# Designing a minibinder for a DUF3310 domain-containing protein

How can a small protein cover a surface where greasy side chains lie among charged ones, when burying the first pays and taking water from the second costs? This mostly helical site on a DUF3310 domain-containing protein from Mycobacteriaceae poses that problem to an 86-residue minibinder. All structures and outcomes here come from computation, and none is measured.

Target sequence: MTAVDLATSHDPVNHPSHYTNHPSGIECIEVTRQLSFDPGNAVKYVWRRGDKGNPLQDLEKSLFLLADARNHAPKLRRVPRKAAKLLLQVADAETDADAAMFYRAVAGRRWADAEAAVLALRDALAHAPAQI

Starting binder, the first parent sequence: PSEELEKALQEALDAVRKVYRSKGVPQPLSVEQLDSNDPNIMGAMVVFEHDGFVVVVFIIVIRHKDGSITVDIFVFEVPLEMFRRQ

The two are predicted to dock like this:
């Protein structure tokens, strides 16, 4: 596995998209439709972070959903085996180490580890230059 | 049915907006309905800026097996400084 194919298999005519151009070749909806409410929305927010121009807010929303999964209704936090396999494939192809850690943690229902990964993503974005 | 959950979610959204309107915040920064694969579960997030915080209000509406509906509302606040690079 090399980084040389980061966008080649999914590079639609000069218009890369975070939803459809993940290096794994897996689309966000393929994963999230297999997940229960809390992990599904948490994954969505990490996956699409910044698409609406507010990446830190998206990460804060993800953190709340992970805390809800950790502390509240069990049926809202289910991660079926099929979803876990997809999340591991996403993590294996992910180029951001903290995002990869997040996907692996969700696959394992390790909510505190998932929260830590999102906090790391947030901290990294807080120090990045603003984009026009 | 999903119409009953949609009505409950909308009523909760309206109530939350009324509370923040009375606090002098008539417009949220965003309103977003969360995705759900379970027809008995709906949710939304509403974001306000109030009193030096970004306030996120999470609403979840659940229909239970006995037909009853519960509405839970959670509020968490993040200092506005968290959203600034400088």
């Amino acid at each position: 596995m090399t980084a040389v194919d980061l966008a080649t298999s999914h590079d639609p005519v000069n218009h890369p998209s975070h939803y459809t151009n993940h290096p794994s070749g897996i689309e966000c909806i393929e994963v999230t439709r297999q997940l229960s409410f809390d992990p599904g929305n948490a994954v969505k927010y990490v996956w699409r972070r910044g698409d609406k121009g507010n990446p830190l807010q998206d990460l804060e929303k993800s953190l709340f959903l992970l805390a809800d999964a950790r502390n509240h209704a069990p049926k809202l936090r289910r991660v079926p085996r099929k979803a876990a396999k997809l999340l591991l494939q996403v993590a294996d192809a992910e180029t951001d180490a903290d995002a990869a850690m997040f996907y692996r943690a969700v696959a394992g229902r390790r909510w505190a580890d998932a929260e830590a990964a999102v906090l790391a993503l947030r901290d990294a974005l807080a120090h990045a230059p603003a984009q026009i | 049915p999903s119409e009953e959950l949609e009505k409950a979610l909308q009523e909760a959204l309206d109530a939350v907006r009324k509370v923040y309107r009375s606090k002098g915040v008539p417009q949220p920064l965003s309103v977003e309905q969360l995705d759900s694969n379970d027809p008995n579960i709906m949710g939304a997030m509403v974001v306000f800026e109030h009193d030096g915080f970004v306030v996120v209000v999470f609403i979840i509406v659940i229909r239970h097996k006995d037909g009853s509906i519960t509405v839970d509302i959670f509020v968490f606040e993040v200092p506005l400084e968290m959203f600034r690079r400088q």

## 1. Position 56

What happens on changing binder valine 56 to leucine? Predicted affinity rises sharply, and the variant becomes the parent sequence. Valine, on strand 3, has no steady target contact, whereas leucine lies against target Glu60 and Lys61. Its extra carbon probably lets it reach the hydrocarbon stems of these charged residues.

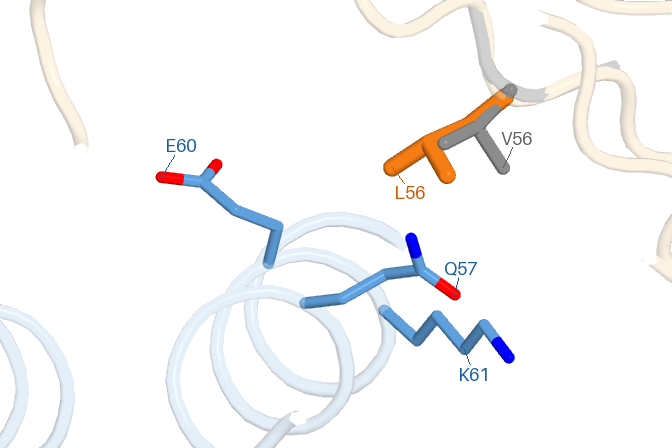
Valine 56 (gray) to leucine (orange) near target Gln57, Glu60 and Lys61 (blue), with the old binder overlaid on the new pose. Each close-up shows one of several predicted models, with close polar atoms joined by dashes; the description keeps to bonds found in a majority of the models.

## 2. Positions 37, 43 and 62

What follows from changing binder asparagine 37 to leucine, glycine 43 to phenylalanine and isoleucine 62 to aspartate? Computed binding goes far down, so the parent stays. In the parent, Asn37 hydrogen-bonds to the target backbone at Thr32, Arg33 and Leu35, Gly43 grazes target Phe37, and Ile62 rests on target Leu76. The variant cannot be placed reliably. Lost hydrogen bonds, crowding and a buried charge are all plausible causes.

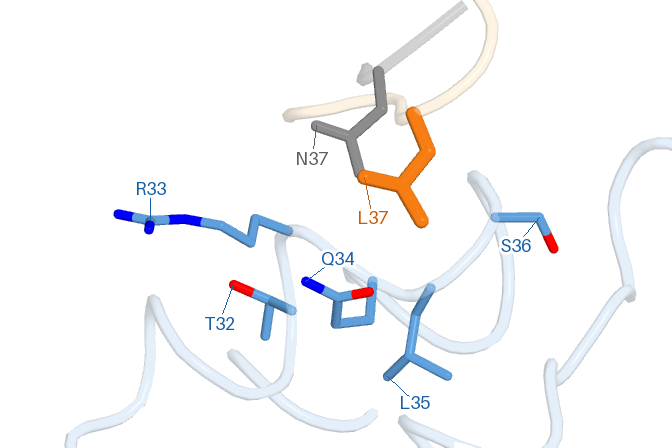
Asparagine 37 to leucine near target Thr32 through Ser36, with the variant overlaid on the earlier pose.

## 3. Positions 10, 33 and 41

How does the binder fare with glutamine 10 to histidine, glutamine 33 to methionine and isoleucine 41 to proline? It is far less likely to bind, by the model, and is dropped. Positions 10 and 33 make no steady target contact either way, and proline keeps isoleucine's contacts with target Phe37 and Leu76. Lacking a backbone NH, proline may disturb strand 2, but its effect is not isolated.

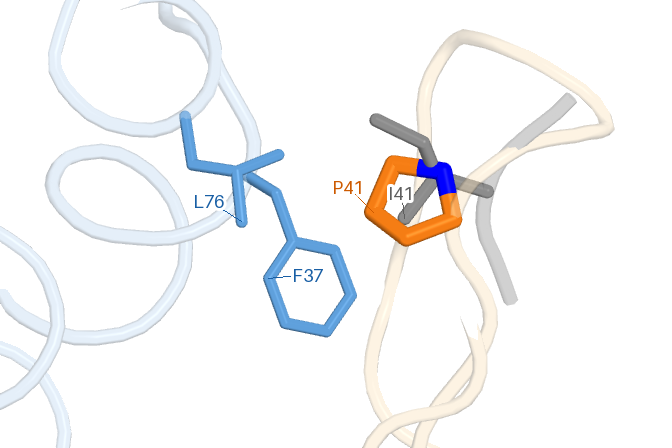
Isoleucine 41 to proline beside target Phe37 and Leu76.

## 4. Position 34

What does changing binder leucine 34 to glutamine do? Predicted affinity falls steeply, and leucine stays. This loop leucine nestles against target Phe37, Asn41 and Tyr45. Glutamine keeps only Phe37, and the binder sits differently, suggesting that a polar amide suits this aromatic patch poorly.

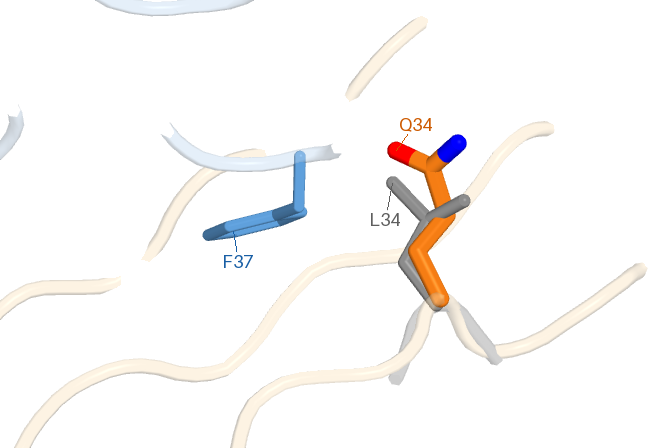
Leucine 34 to glutamine beside target Phe37, with the old binder overlaid on the new pose.

## 5. Position 35

And binder aspartate 35 to glutamate? Computed binding is about the same, so the parent stands. The loop keeps its backbone hydrogen bond to target Asn41 but loses its salt bridge to target Lys44, which suggests that this bridge contributes little.

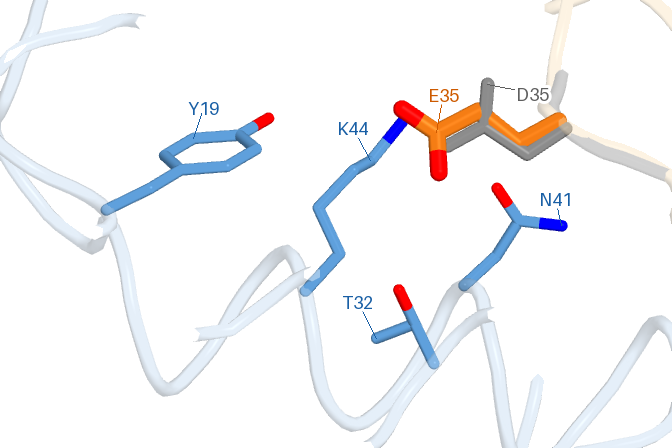
Aspartate 35 to glutamate near target Tyr19, Thr32, Asn41 and Lys44.

## 6. Position 78

What comes of changing binder valine 78 to phenylalanine? Predicted affinity hardly moves, and valine remains. Either side chain meets target Glu60 from strand 4. Although binder Leu56 gains contact with target Gln57, the ring itself finds no new partner.

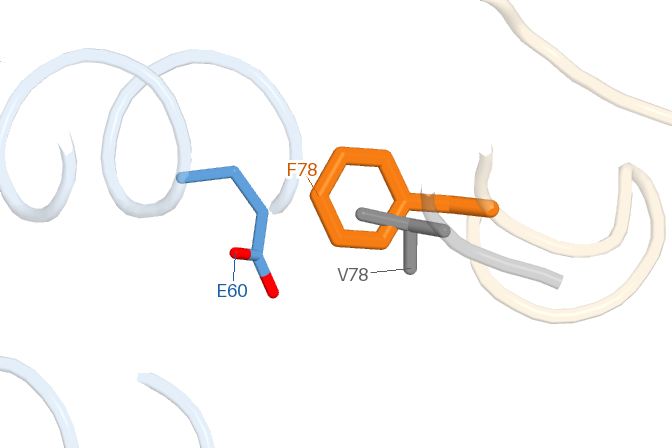
Valine 78 to phenylalanine beside target Glu60.

## 7. Position 74

How does changing binder phenylalanine 74 to lysine turn out? The replacement is computed to be favorable and joins the parent sequence. Like the ring before it, this strand 4 lysine lies against target Phe64, but it adds a salt bridge to target Asp68 and a hydrogen bond to target His72. A greasy stem with a charged tip seems to suit this mixed surface, even though binder Asp72 now sits near the like charge of Asp68.

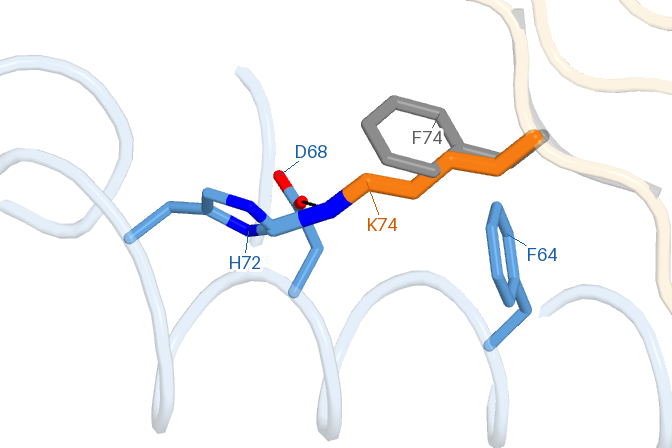
Phenylalanine 74 to lysine among target Phe64, Asp68 and His72.

## 8. Position 76

What about binder phenylalanine 76 to arginine? Computed binding goes up, and arginine is carried forward. The strand 4 phenylalanine only brushes target Glu60 and Phe64. Arginine settles against Phe64, as binder Met45 now does too. Removing a rigid ring may let the sheet fit more closely, and no salt bridge from the arginine appears in this variant.

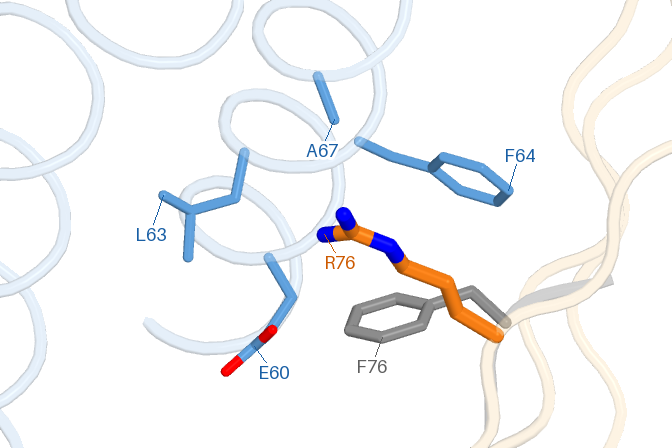
Phenylalanine 76 to arginine near target Glu60, Leu63, Phe64 and Ala67.

## 9. Positions 36, 53 and 75

What results from changing binder serine 36 to tyrosine, phenylalanine 53 to lysine and valine 75 to glutamine? The combination is computed to be strongly unfavorable and is discarded. Position 36 still meets target Phe37, 53 has no steady target contact, and 75 still grazes target Phe64. Binder Arg76 even gains a salt bridge to target Glu60. The contacts do not explain the loss, and no single replacement can be blamed.

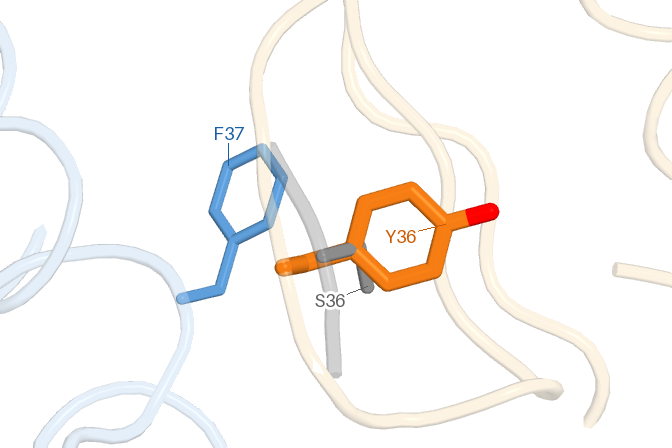
Serine 36 to tyrosine beside target Phe37.

## 10. Position 34

What is the effect of changing binder leucine 34 to tryptophan? Predicted affinity falls a long way, so leucine is retained. Tryptophan keeps leucine's partners, reaches target Phe64 and Leu65, and hydrogen-bonds to target Tyr45, while new salt bridges form elsewhere. However, binder Asp35 loses its bridge to target Lys44, and binder Asn37 loses its hydrogen bond to target Thr32 and its packing against Arg33. The bulky ring probably displaces the surrounding loop.

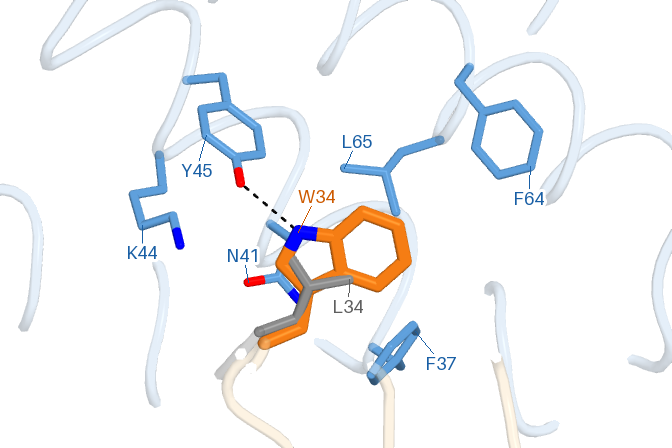
Leucine 34 to tryptophan among target Phe37, Asn41, Lys44, Tyr45, Phe64 and Leu65.

## 11. Position 83

How does the binder respond to changing phenylalanine 83 to tyrosine? By the model, it is about as likely to bind, and the parent is kept. Both rings reach from a loop to target Leu56 and Gln57. Tyrosine gives up target Glu60, and the binder's own Leu56 loses target Lys61, at little apparent cost.

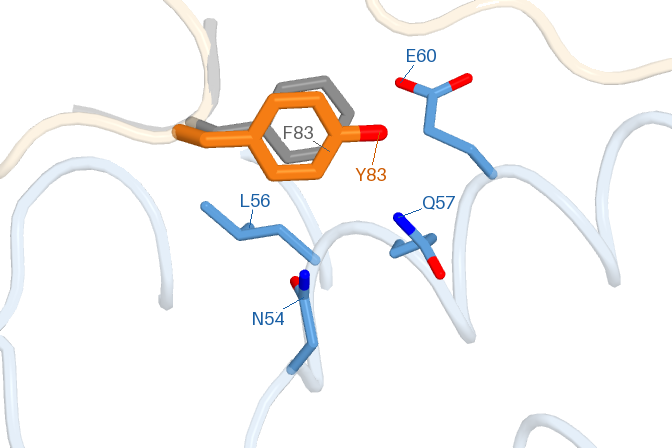
Phenylalanine 83 to tyrosine near target Asn54, Leu56, Gln57 and Glu60.

## 12. Positions 58, 63 and 75

What happens with binder phenylalanine 58 to leucine, arginine 63 to threonine and valine 75 to asparagine? Predicted affinity rises, and all three enter the parent sequence. On strand 3, Leu58 keeps target Phe64, Leu65 and Asp68 but releases Phe37. Positions 63 and 75 still only skim target Lys75 and Phe64, respectively. Binder Arg76 gains a salt bridge to target Glu60, while binder Asn37 and Phe83 shed some contacts. An easier fit at 58 or less positive charge near Lys75 could help, but neither is tested alone.

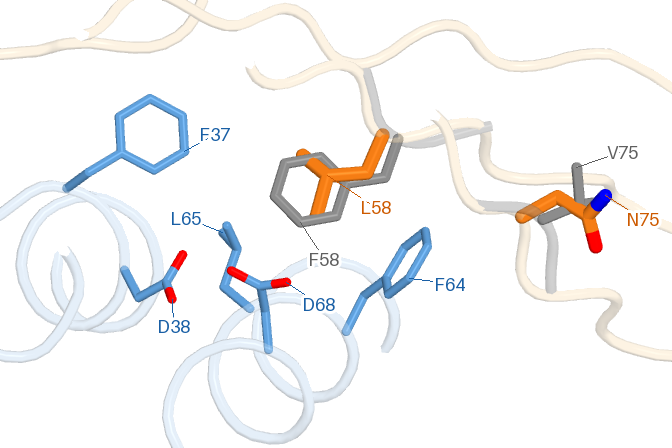
Phenylalanine 58 to leucine and valine 75 to asparagine near target Phe37, Asp38, Phe64, Leu65 and Asp68.

## 13. Position 75

Where does changing binder asparagine 75 to phenylalanine lead? Computed binding stays roughly level, and asparagine remains. Both residues scarcely reach target Phe64, though binder Phe83 regains target Glu60. Strand side chains alternate between faces, so with 74 and 76 facing the target, 75 probably points away.

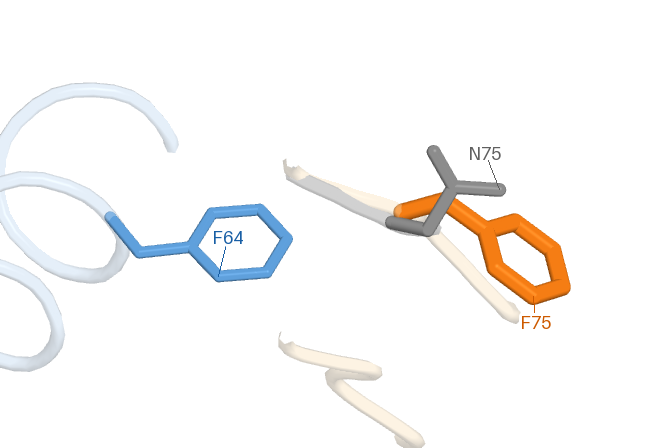
Asparagine 75 to phenylalanine near target Phe64.

## 14. Position 85

What of binder arginine 85 to lysine? The replacement is computed to be about neutral and is not adopted. This loop arginine lightly touches the target's C-terminal stretch, and lysine brushes only Ala126 there. Such faint contact presumably leaves little to lose.

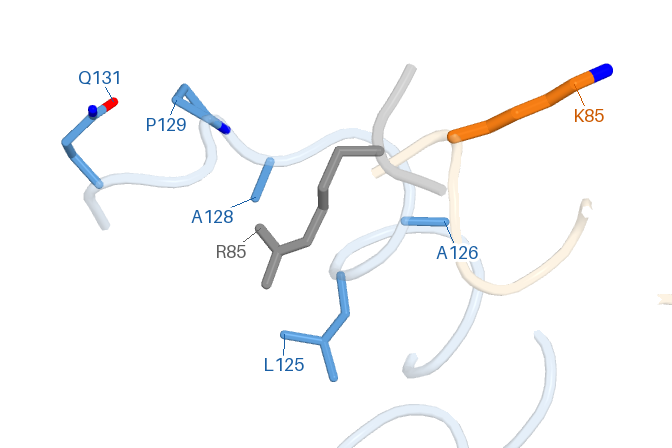
Arginine 85 to lysine near target Leu125, Ala126, Ala128, Pro129 and Gln131.

## 15. Positions 2, 44 and 56

What follows from changing binder serine 2 to aspartate, alanine 44 to leucine and leucine 56 to phenylalanine? Predicted affinity is essentially unchanged, as is the parent sequence. Positions 2 and 44 have no steady target contact before or after. Phe56 keeps leucine's contacts with target Glu60, Lys61 and Phe64 and adds Gln57. Leucine's reach seems sufficient, although the other replacements could mask an effect.

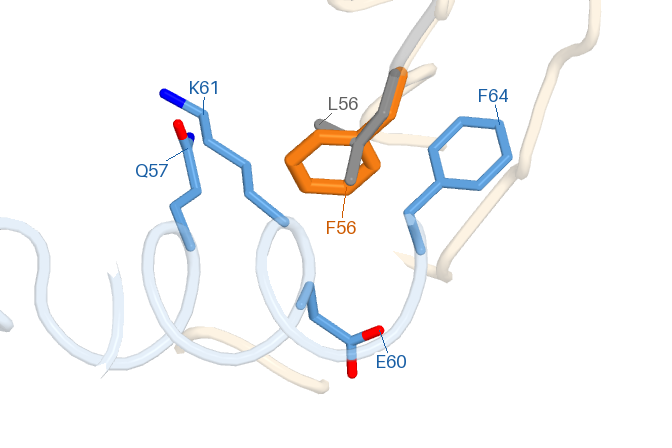
Leucine 56 to phenylalanine among target Gln57, Glu60, Lys61 and Phe64.

## 16. Position 76

What does changing binder arginine 76 to alanine do? Computed binding holds about steady, so arginine stays. Alanine still meets target Phe64, but loses both the salt bridge to target Glu60 and the like-charge encounter with target Arg122. These effects may cancel, and the earlier gain here may owe more to removing phenylalanine than to adding charge.

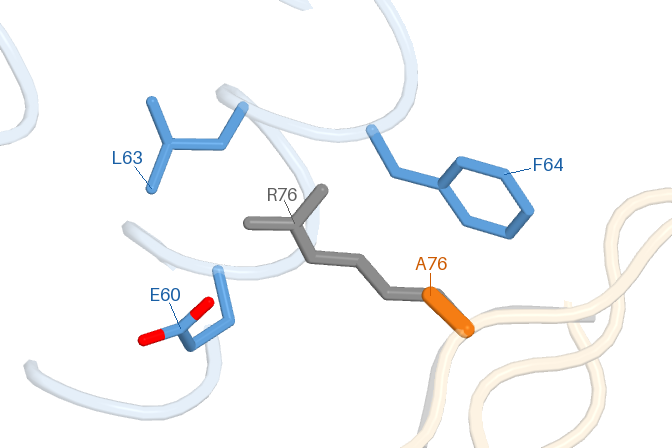
Arginine 76 to alanine near target Glu60, Leu63 and Phe64.

## What the target asks of a binder

The best design overall is variant 12, which by the model is far more likely to bind than the start and has a confidently predicted interface. It carries the replacements Leu56, Leu58, Thr63, Lys74, Asn75 and Arg76.

Final binder: PSEELEKALQEALDAVRKVYRSKGVPQPLSVEQLDSNDPNIMGAMVVFEHDGFVVLVLIIVITHKDGSITVDIKNREVPLEMFRRQ

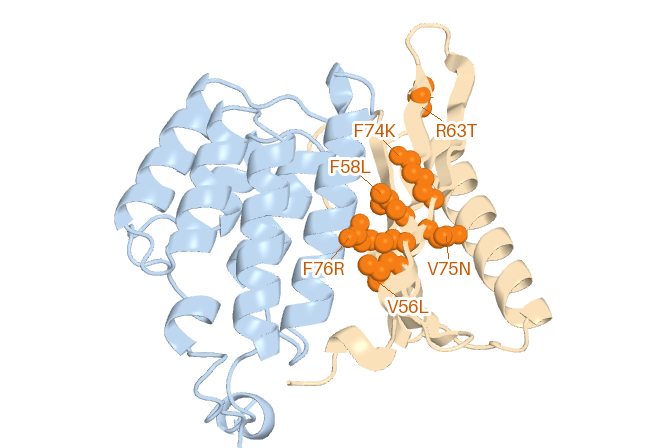
The final complex, with the target pale blue, the binder pale orange and side chains that differ from the start as orange spheres.

The predictions favor a largely hydrophobic sheet face with charge matched to the target. Binder position 56 does best with a nonpolar side chain longer than valine, Leu58 covers target Phe64 and Leu65, and lysine at 74 combines packing with polar bonds to target Asp68 and His72. At 76, arginine or alanine appears preferable to phenylalanine. In the loop, leucine at 34 suits target Phe37 and Tyr45 far better than glutamine or tryptophan.

The modelled interface also rests on binder isoleucines 41, 60 and 62 around target Leu76, binder Asn37 against the target backbone, and binder Glu32 paired with target Lys44 and Lys61, though none is tested alone. Single replacements at binder positions 35, 75, 78, 83 and 85 change little. The predictions argue against polarity or great bulk at 34 and, less certainly, against proline in a strand or an acid on the hydrophobic patch.